User: How does a binder grip a surface where acidic, basic and oily side chains mingle across helices and loops? The target is a bacterial HNH nuclease domain-containing protein, and the binder is a nanobody, numbered sequentially along its chain.

Target: MSASKRRRVLDIIATDNTFERTDFRGREVWLGKCLHCNAHLMVDLNGDPISRATIEHIIPRTHGGTDALENLGLACARCNQGKGSRHDPRYNKDARAQELVARLQARRRERWRIPEAPDSED

Starting nanobody: EVQLVESGGGLVQAGGSLRLSCAASGSTIKDSLMRWYRQAPGKQRELVASIGSEGFTAYVDSVKGRFTISRDNAENTLYLQMNSLKPEDTAVYYCWDGKYLYGGPHYWGQGTQVTVSS

Structure prediction before any mutation:
Amino acid sequence: MSASKRRRVLDIIATDNTFERTDFRGREVWLGKCLHCNAHLMVDLNGDPISRATIEHIIPRTHGGTDALENLGLACARCNQGKGSRHDPRYNKDARAQELVARLQARRRERWRIPEAPDSED
Amino acid sequence: EVQLVESGGGLVQAGGSLRLSCAASGSTIKDSLMRWYRQAPGKQRELVASIGSEGFTAYVDSVKGRFTISRDNAENTLYLQMNSLKPEDTAVYYCWDGKYLYGGPHYWGQGTQVTVSS
């Protein structure tokens, strides 16, 4: 995975209050929750997913979504597999699609935290 | 090269208000996570408030409801409105710009002094 993608994963983690450092088999990892289903996600301290986790756009780019951290979260592999219909341009007009976006936005806002300083800002 | 210049600090009586500005040059802030920090004499620098590029804000509990962080991307400027000031708010206030939280680069302003007298 590219260095820029790893940094983006870590930036999402730093602004998501469900992610905490924890020990896994003798090493420290980030353990947090899928934005869609709350299943546990595990990411190493370099930003590489240990579990199958991906960057999720709350508003898909095909529907005008941005790369701002407010529009990004982490999703598990199962929820990522179901996102194909969310990217269909016609899906944006579906009431179910609009309700899903609103729920994810609310959840992202509720998880939003004062970003943890990766090194106490020094 | 990126520069952040704070202004608006000064001496104010308790209960008063100040508005801090942080003017950025050498880079646009529109895609940055922006923060205010403060450092009181003899204490560690502490985070005060943050604002994302699309406007999500977060505050430390001690300032919540009294301070408001905002940004004006057209003027490339970050603000901190400080109301109901207390002597405990006395500190040097620093602007911070982070394109990325991890791996940098991160930019700091020189600081502006805020002094709140009783």

Reply: It has to satisfy polar groups while covering the nonpolar patches between them. Structures and outcomes here are computed rather than measured, with each effect drawn from comparing predicted interfaces. Each mutant is built on the baseline, the best design so far. Mutated residues belong to the binder, and the partners they touch to the target.

User: In CDR2, Ser53 and Phe56 make backbone hydrogen bonds to target Glu70, and Phe56 packs against Glu70, Arg108, Arg109 and Trp112. Is S53D/F56V predicted to strengthen or weaken binding?

Reply: To weaken it greatly, leaving no reliable pose. Aspartate may repel Glu70, and valine may be too short to replace the ring.

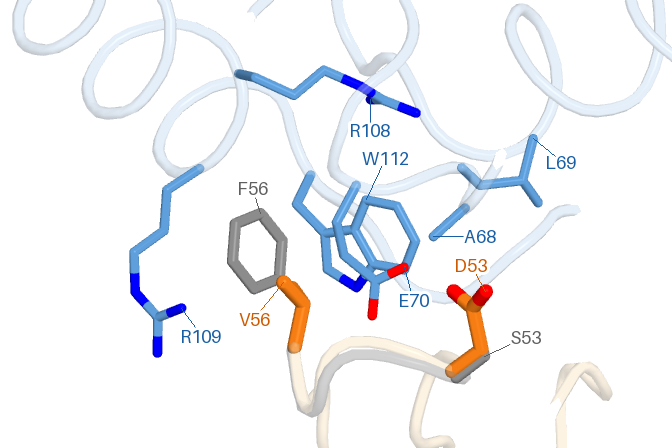
S53D/F56V overlaid on the earlier pose near Glu70 and Trp112, with old side chains gray, new ones orange and target residues blue. Throughout, dashed lines are the polar contacts of just the one model drawn; some don't hold up in repeat predictions, and the text doesn't count them.

User: Is F56W alone, changing that same ring, likely to make the binder stickier?

Reply: Yes, likely stickier, and it becomes the baseline. Trp56 keeps the same partners, while binder Tyr102 gains target Ala14. The broader ring probably covers Trp112 and the arginine side chains more fully.

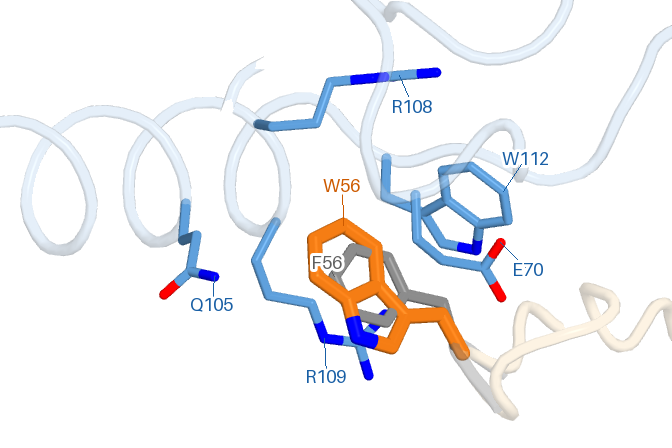
F56W beside target Glu70, Arg108, Arg109 and Trp112.

User: Gly55, like Ser53, bonds to Glu70 through its backbone. Is S53P/G55A predicted to be a poorer binder?

Reply: Yes, far poorer, with no dependable pose. Both mutations restrict the backbone, possibly distorting the turn that holds Glu70.

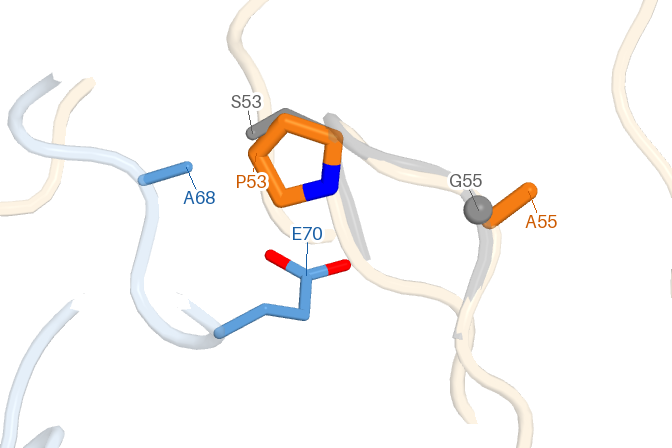
S53P/G55A near target Ala68 and Glu70.

User: Trp56 lies against Trp112 and its neighbours, and Ala58 against Arg113 and Ile114. Does W56H/A58E favor or disfavor the modelled complex?

Reply: It strongly disfavors it, and the placement becomes uncertain. Histidine offers less surface, and glutamate brings charge near oily Ile114; either could be responsible.

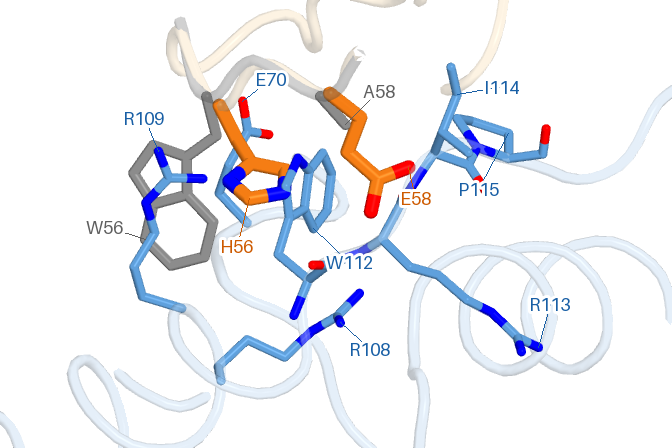
W56H/A58E overlaid on the earlier pose near target Trp112, Arg113 and Ile114.

User: Gly52 grazes Glu70 and Trp112, and Thr57 grazes Trp112. How does G52D/T57L compare with the baseline?

Reply: It is predicted to bind far worse, without a credible pose. Position 52 may lack room for a side chain, though Leu57 could also contribute.

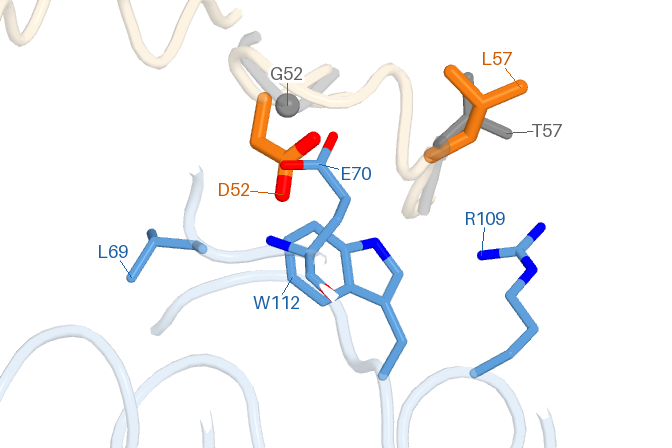
G52D/T57L overlaid on the earlier pose near target Glu70, Arg109 and Trp112.

User: G52R/Y100D changes that glycine and CDR3's Tyr100, which rests on Arg7 and Asp11. Is predicted binding stronger or weaker?

Reply: Much weaker, and no pose can be trusted. Arginine might crowd the turn, while Asp100 gives up a ring and could repel Asp11.

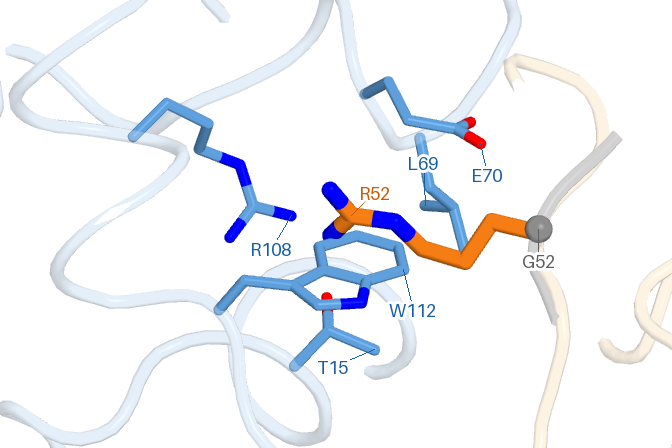
G52R overlaid on the earlier pose near target Glu70, Arg108 and Trp112.

User: Leu33 in CDR1 hardly reaches Pro115. Leu101 packs against Pro115 and Asp11, with a backbone bond to Asp11. Is L33I/L101I likely to be stickier?

Reply: Yes, likely much stickier, and both mutations join the baseline. Ile33 meets Leu69, and Ile101 adds Ala14 to leucine's contacts, although binder Tyr102 loses Ala14. Branching nearer the backbone seems to suit these nonpolar patches, but the credit cannot be divided.

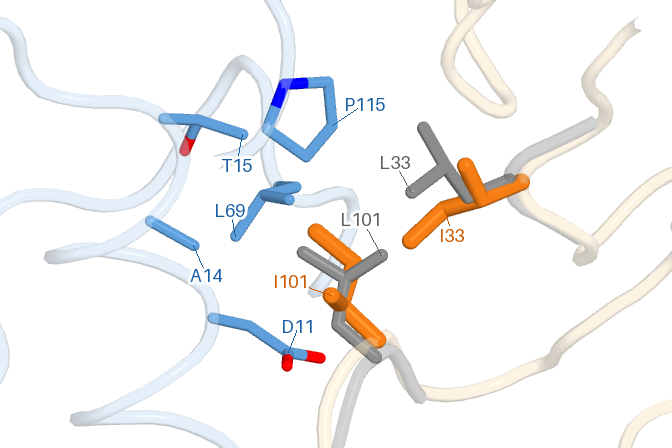
L33I/L101I among target Asp11, Ala14, Leu69 and Pro115.

User: Is G55Y, at the glycine whose backbone binds Glu70, expected to be a poorer binder?

Reply: Yes, far poorer, with no convincing pose. The turn probably needs glycine's small size or its unusual backbone angles.

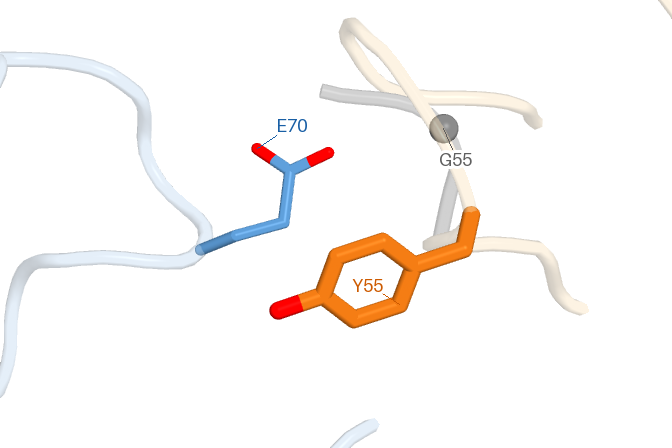
G55Y overlaid on the earlier pose beside target Glu70.

User: Does S53P alone, at another backbone link to Glu70, favor or disfavor the predicted complex?

Reply: It disfavors it. Pro53 touches Ala68 but loses the Glu70 bond, plausibly because proline has no amide hydrogen to donate. Binder Glu54 also stops packing against Thr66, and Ile101 against Ala14.

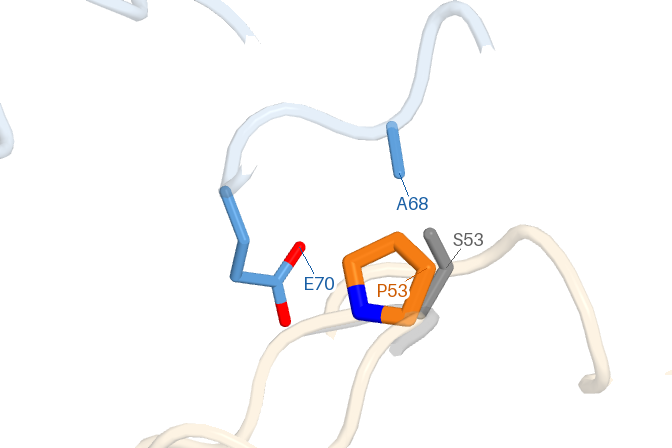
S53P beside target Ala68 and Glu70.

User: Arg35 rests on Pro115, and Thr57 now makes a backbone bond to Arg109. How does R35W/T57I compare?

Reply: Its modelled binding is worse. Trp35 finds no lasting partner and Ile57 only brushes Trp112, though binder Tyr102 regains Ala14. Either lost contact could explain the decline.

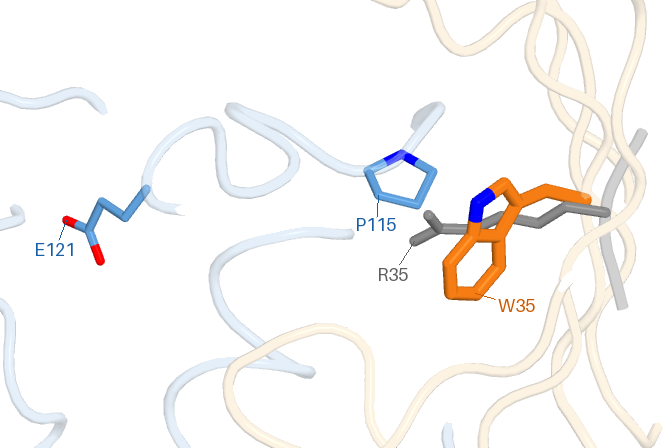
R35W near target Pro115 and Glu121.

User: Glu54 hydrogen-bonds to Thr66, packs against Thr66, Ala68 and Glu70, and binds Glu70 through its backbone despite their like charges. Is E54F predicted to strengthen or weaken binding?

Reply: To weaken it sharply. Phe54 keeps Ala68 and Glu70 and adds Asn71, but loses Thr66. Binder Trp56 also loses its Glu70 bond, and Ile101 its Ala14 contact. The polar link to Thr66 apparently outweighs any relief from repulsion.

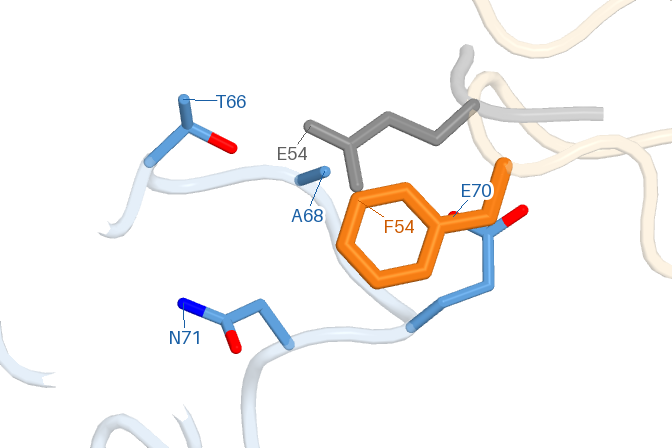
E54F among target Thr66, Ala68, Glu70 and Asn71.

User: Trp56 spans Glu70, Arg108, Arg109 and Trp112. Is W56M likely to be stickier?

Reply: No, likely less sticky. Met56 keeps the other partners but misses Arg108. Binder Val60 gains Ile114, while Glu54 stops packing against Thr66. A flexible chain probably covers this patch less well than a broad ring.

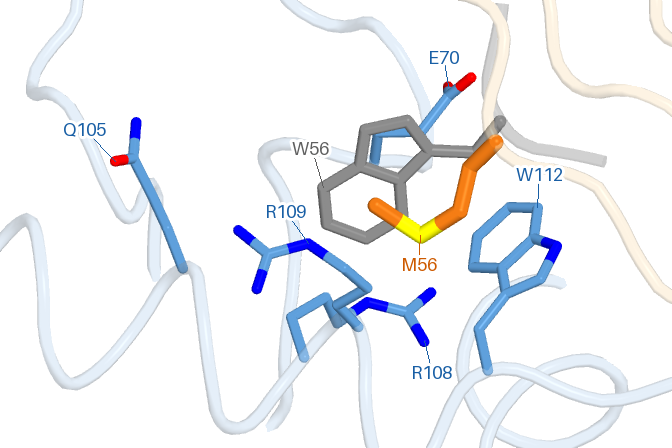
W56M beside target Glu70, Arg108, Arg109 and Trp112.

User: Ile101 contacts Asp11, Ala14 and Pro115. Is I101N predicted to be a poorer binder?

Reply: Yes, far poorer. The pose shifts, leaving Asn101 against only Asp11, without the backbone bond, and binder Glu54 no longer packed against Thr66. A polar amide seems ill suited to Ala14 and Pro115.

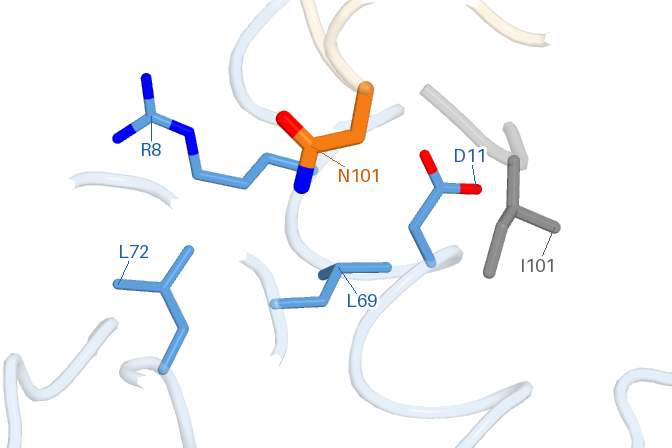
I101N near target Arg8, Asp11 and Leu69, with the old binder overlaid on the new pose.

User: Gly52 skims Glu70. Tyr102 packs against Leu10, Ala117 and Pro118, with a backbone bond to Asp11. Does G52E/Y102F favor or disfavor the modelled complex?

Reply: It heavily disfavors it, yielding no reliable pose. Glu52 may crowd or repel Glu70, so the value of tyrosine's hydroxyl remains unknown.

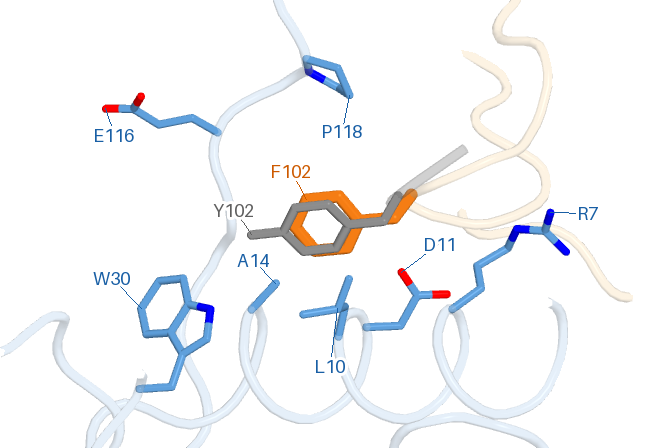
Y102F near target Leu10, Asp11 and Pro118.

User: Glu54 bonds to Thr66 beside Glu70, and Thr57 to Arg109. How does E54R/T57I compare?

Reply: It is expected to bind far worse, with no settled pose. Arginine could in principle pair with Glu70, but may sacrifice the Thr66 bond. Ile57 may share the blame.

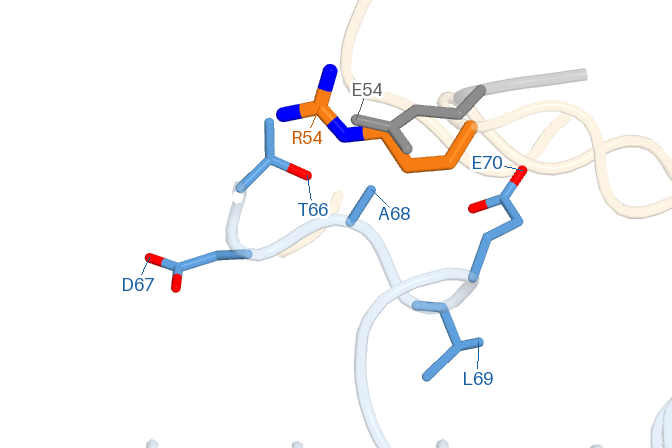
E54R overlaid on the earlier pose near target Thr66, Ala68 and Glu70.

User: Is I101F, at the isoleucine between Asp11, Ala14 and Pro115, predicted to strengthen or weaken binding?

Reply: To weaken it greatly. Phe101 keeps the backbone bond, Ala14 and Pro115, and reaches Pro118, but stops packing against Asp11. Binder Ser50 also loses Pro115. Shape seems to matter here as well as oiliness.

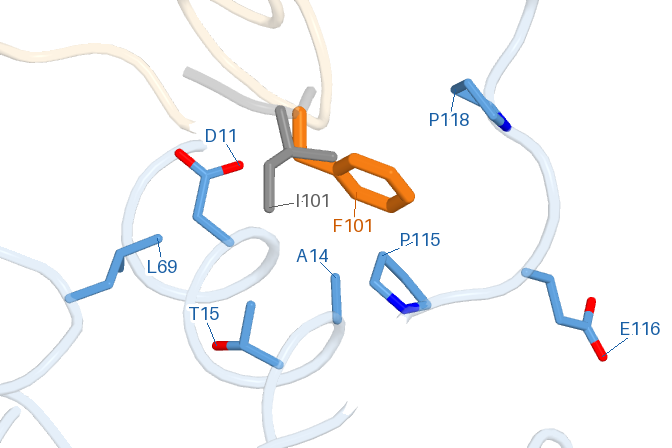
I101F among target Asp11, Ala14, Pro115 and Pro118.

User: W56F/I101L restores the starting residues facing Trp112 and Asp11. Is it likely to be stickier?

Reply: No, likely much less sticky. Phe56 keeps tryptophan's partners, while Leu101 keeps Asp11 and Pro115 but loses Ala14. Ile33 is still present, so it apparently cannot sustain the gains alone.

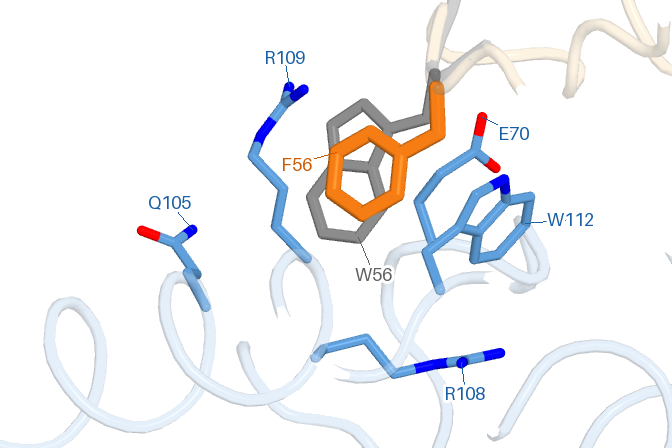
W56F beside target Glu70, Arg108, Arg109 and Trp112.

User: Ile33 touches Leu69, and Tyr102 lies against Leu10, Ala117 and Pro118. Is I33V/Y102I expected to be a poorer binder?

Reply: Yes, far poorer. Val33 scarcely reaches Leu69, and Ile102 retains only Leu10 and the backbone bond to Asp11. Binder Ile101 also loses Ala14. Both shorter side chains probably leave gaps.

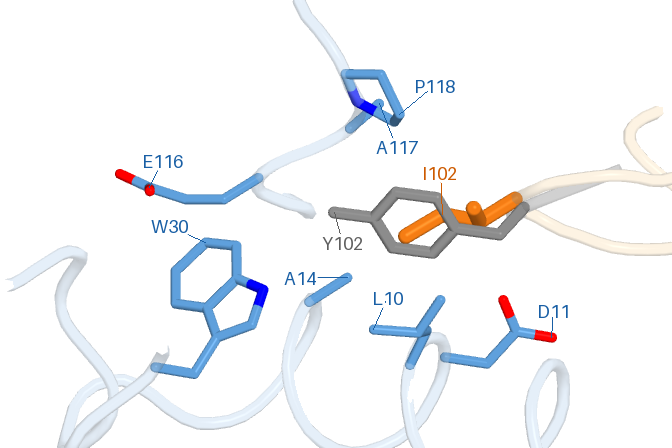
Y102I near target Leu10, Asp11, Ala117 and Pro118.

User: With Trp56 against Trp112 and the arginines, and Ile101 against Asp11, Ala14 and Pro115, does W56V/I101F favor or disfavor the predicted complex?

Reply: It strongly disfavors it, and no trustworthy pose emerges. Phe101 is already costly alone, and valine probably adds to the loss by uncovering Trp112.

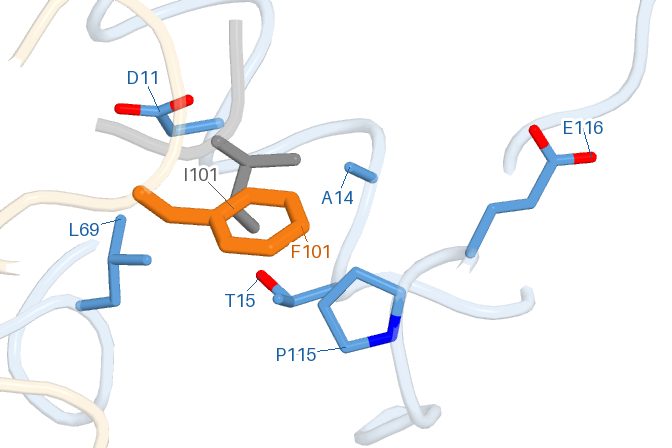
I101F overlaid on the earlier pose near target Asp11, Ala14 and Pro115.

User: Which design comes out best, and what does this target want?

Reply: L33I/F56W/L101I, which has a confidently modelled interface and is predicted to bind far better than the start.

Final nanobody: EVQLVESGGGLVQAGGSLRLSCAASGSTIKDSIMRWYRQAPGKQRELVASIGSEGWTAYVDSVKGRFTISRDNAENTLYLQMNSLKPEDTAVYYCWDGKYIYGGPHYWGQGTQVTVSS

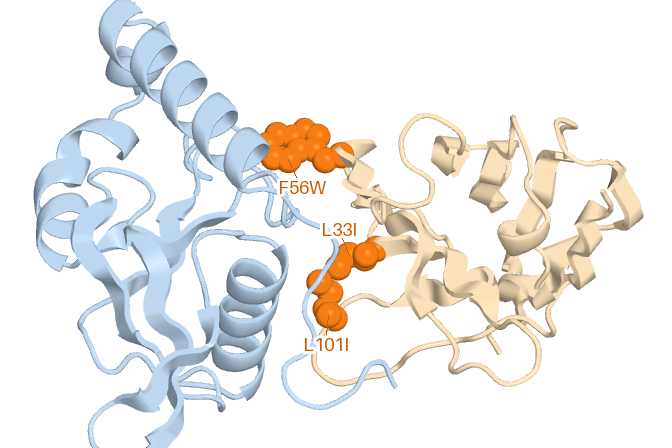
The whole final complex, with the target pale blue, the binder pale orange and the changed side chains as orange spheres.

The predictions favor a CDR2 turn whose backbone, from binder positions 53 to 56, holds target Glu70. It does best with Ser53, Gly55 and Glu54, which bonds to target Thr66. Position 56 wants a broad aromatic against target Arg108, Arg109 and Trp112, with tryptophan ahead of phenylalanine and methionine.

In CDR3, the backbone at 101 and 102 holds target Asp11, and position 101 prefers compact, nonpolar isoleucine against target Ala14 and Pro115. The best design also places Ile33 on target Leu69, Arg35 on Pro115 and Tyr102 across Leu10, Ala117 and Pro118, though these are only tested in combinations.

The predictions argue against proline at 53, aromatics at 54 or 55, and asparagine or phenylalanine at 101. Charged residues at 52 and smaller ones at 102 also look risky, although they appear only alongside other mutations.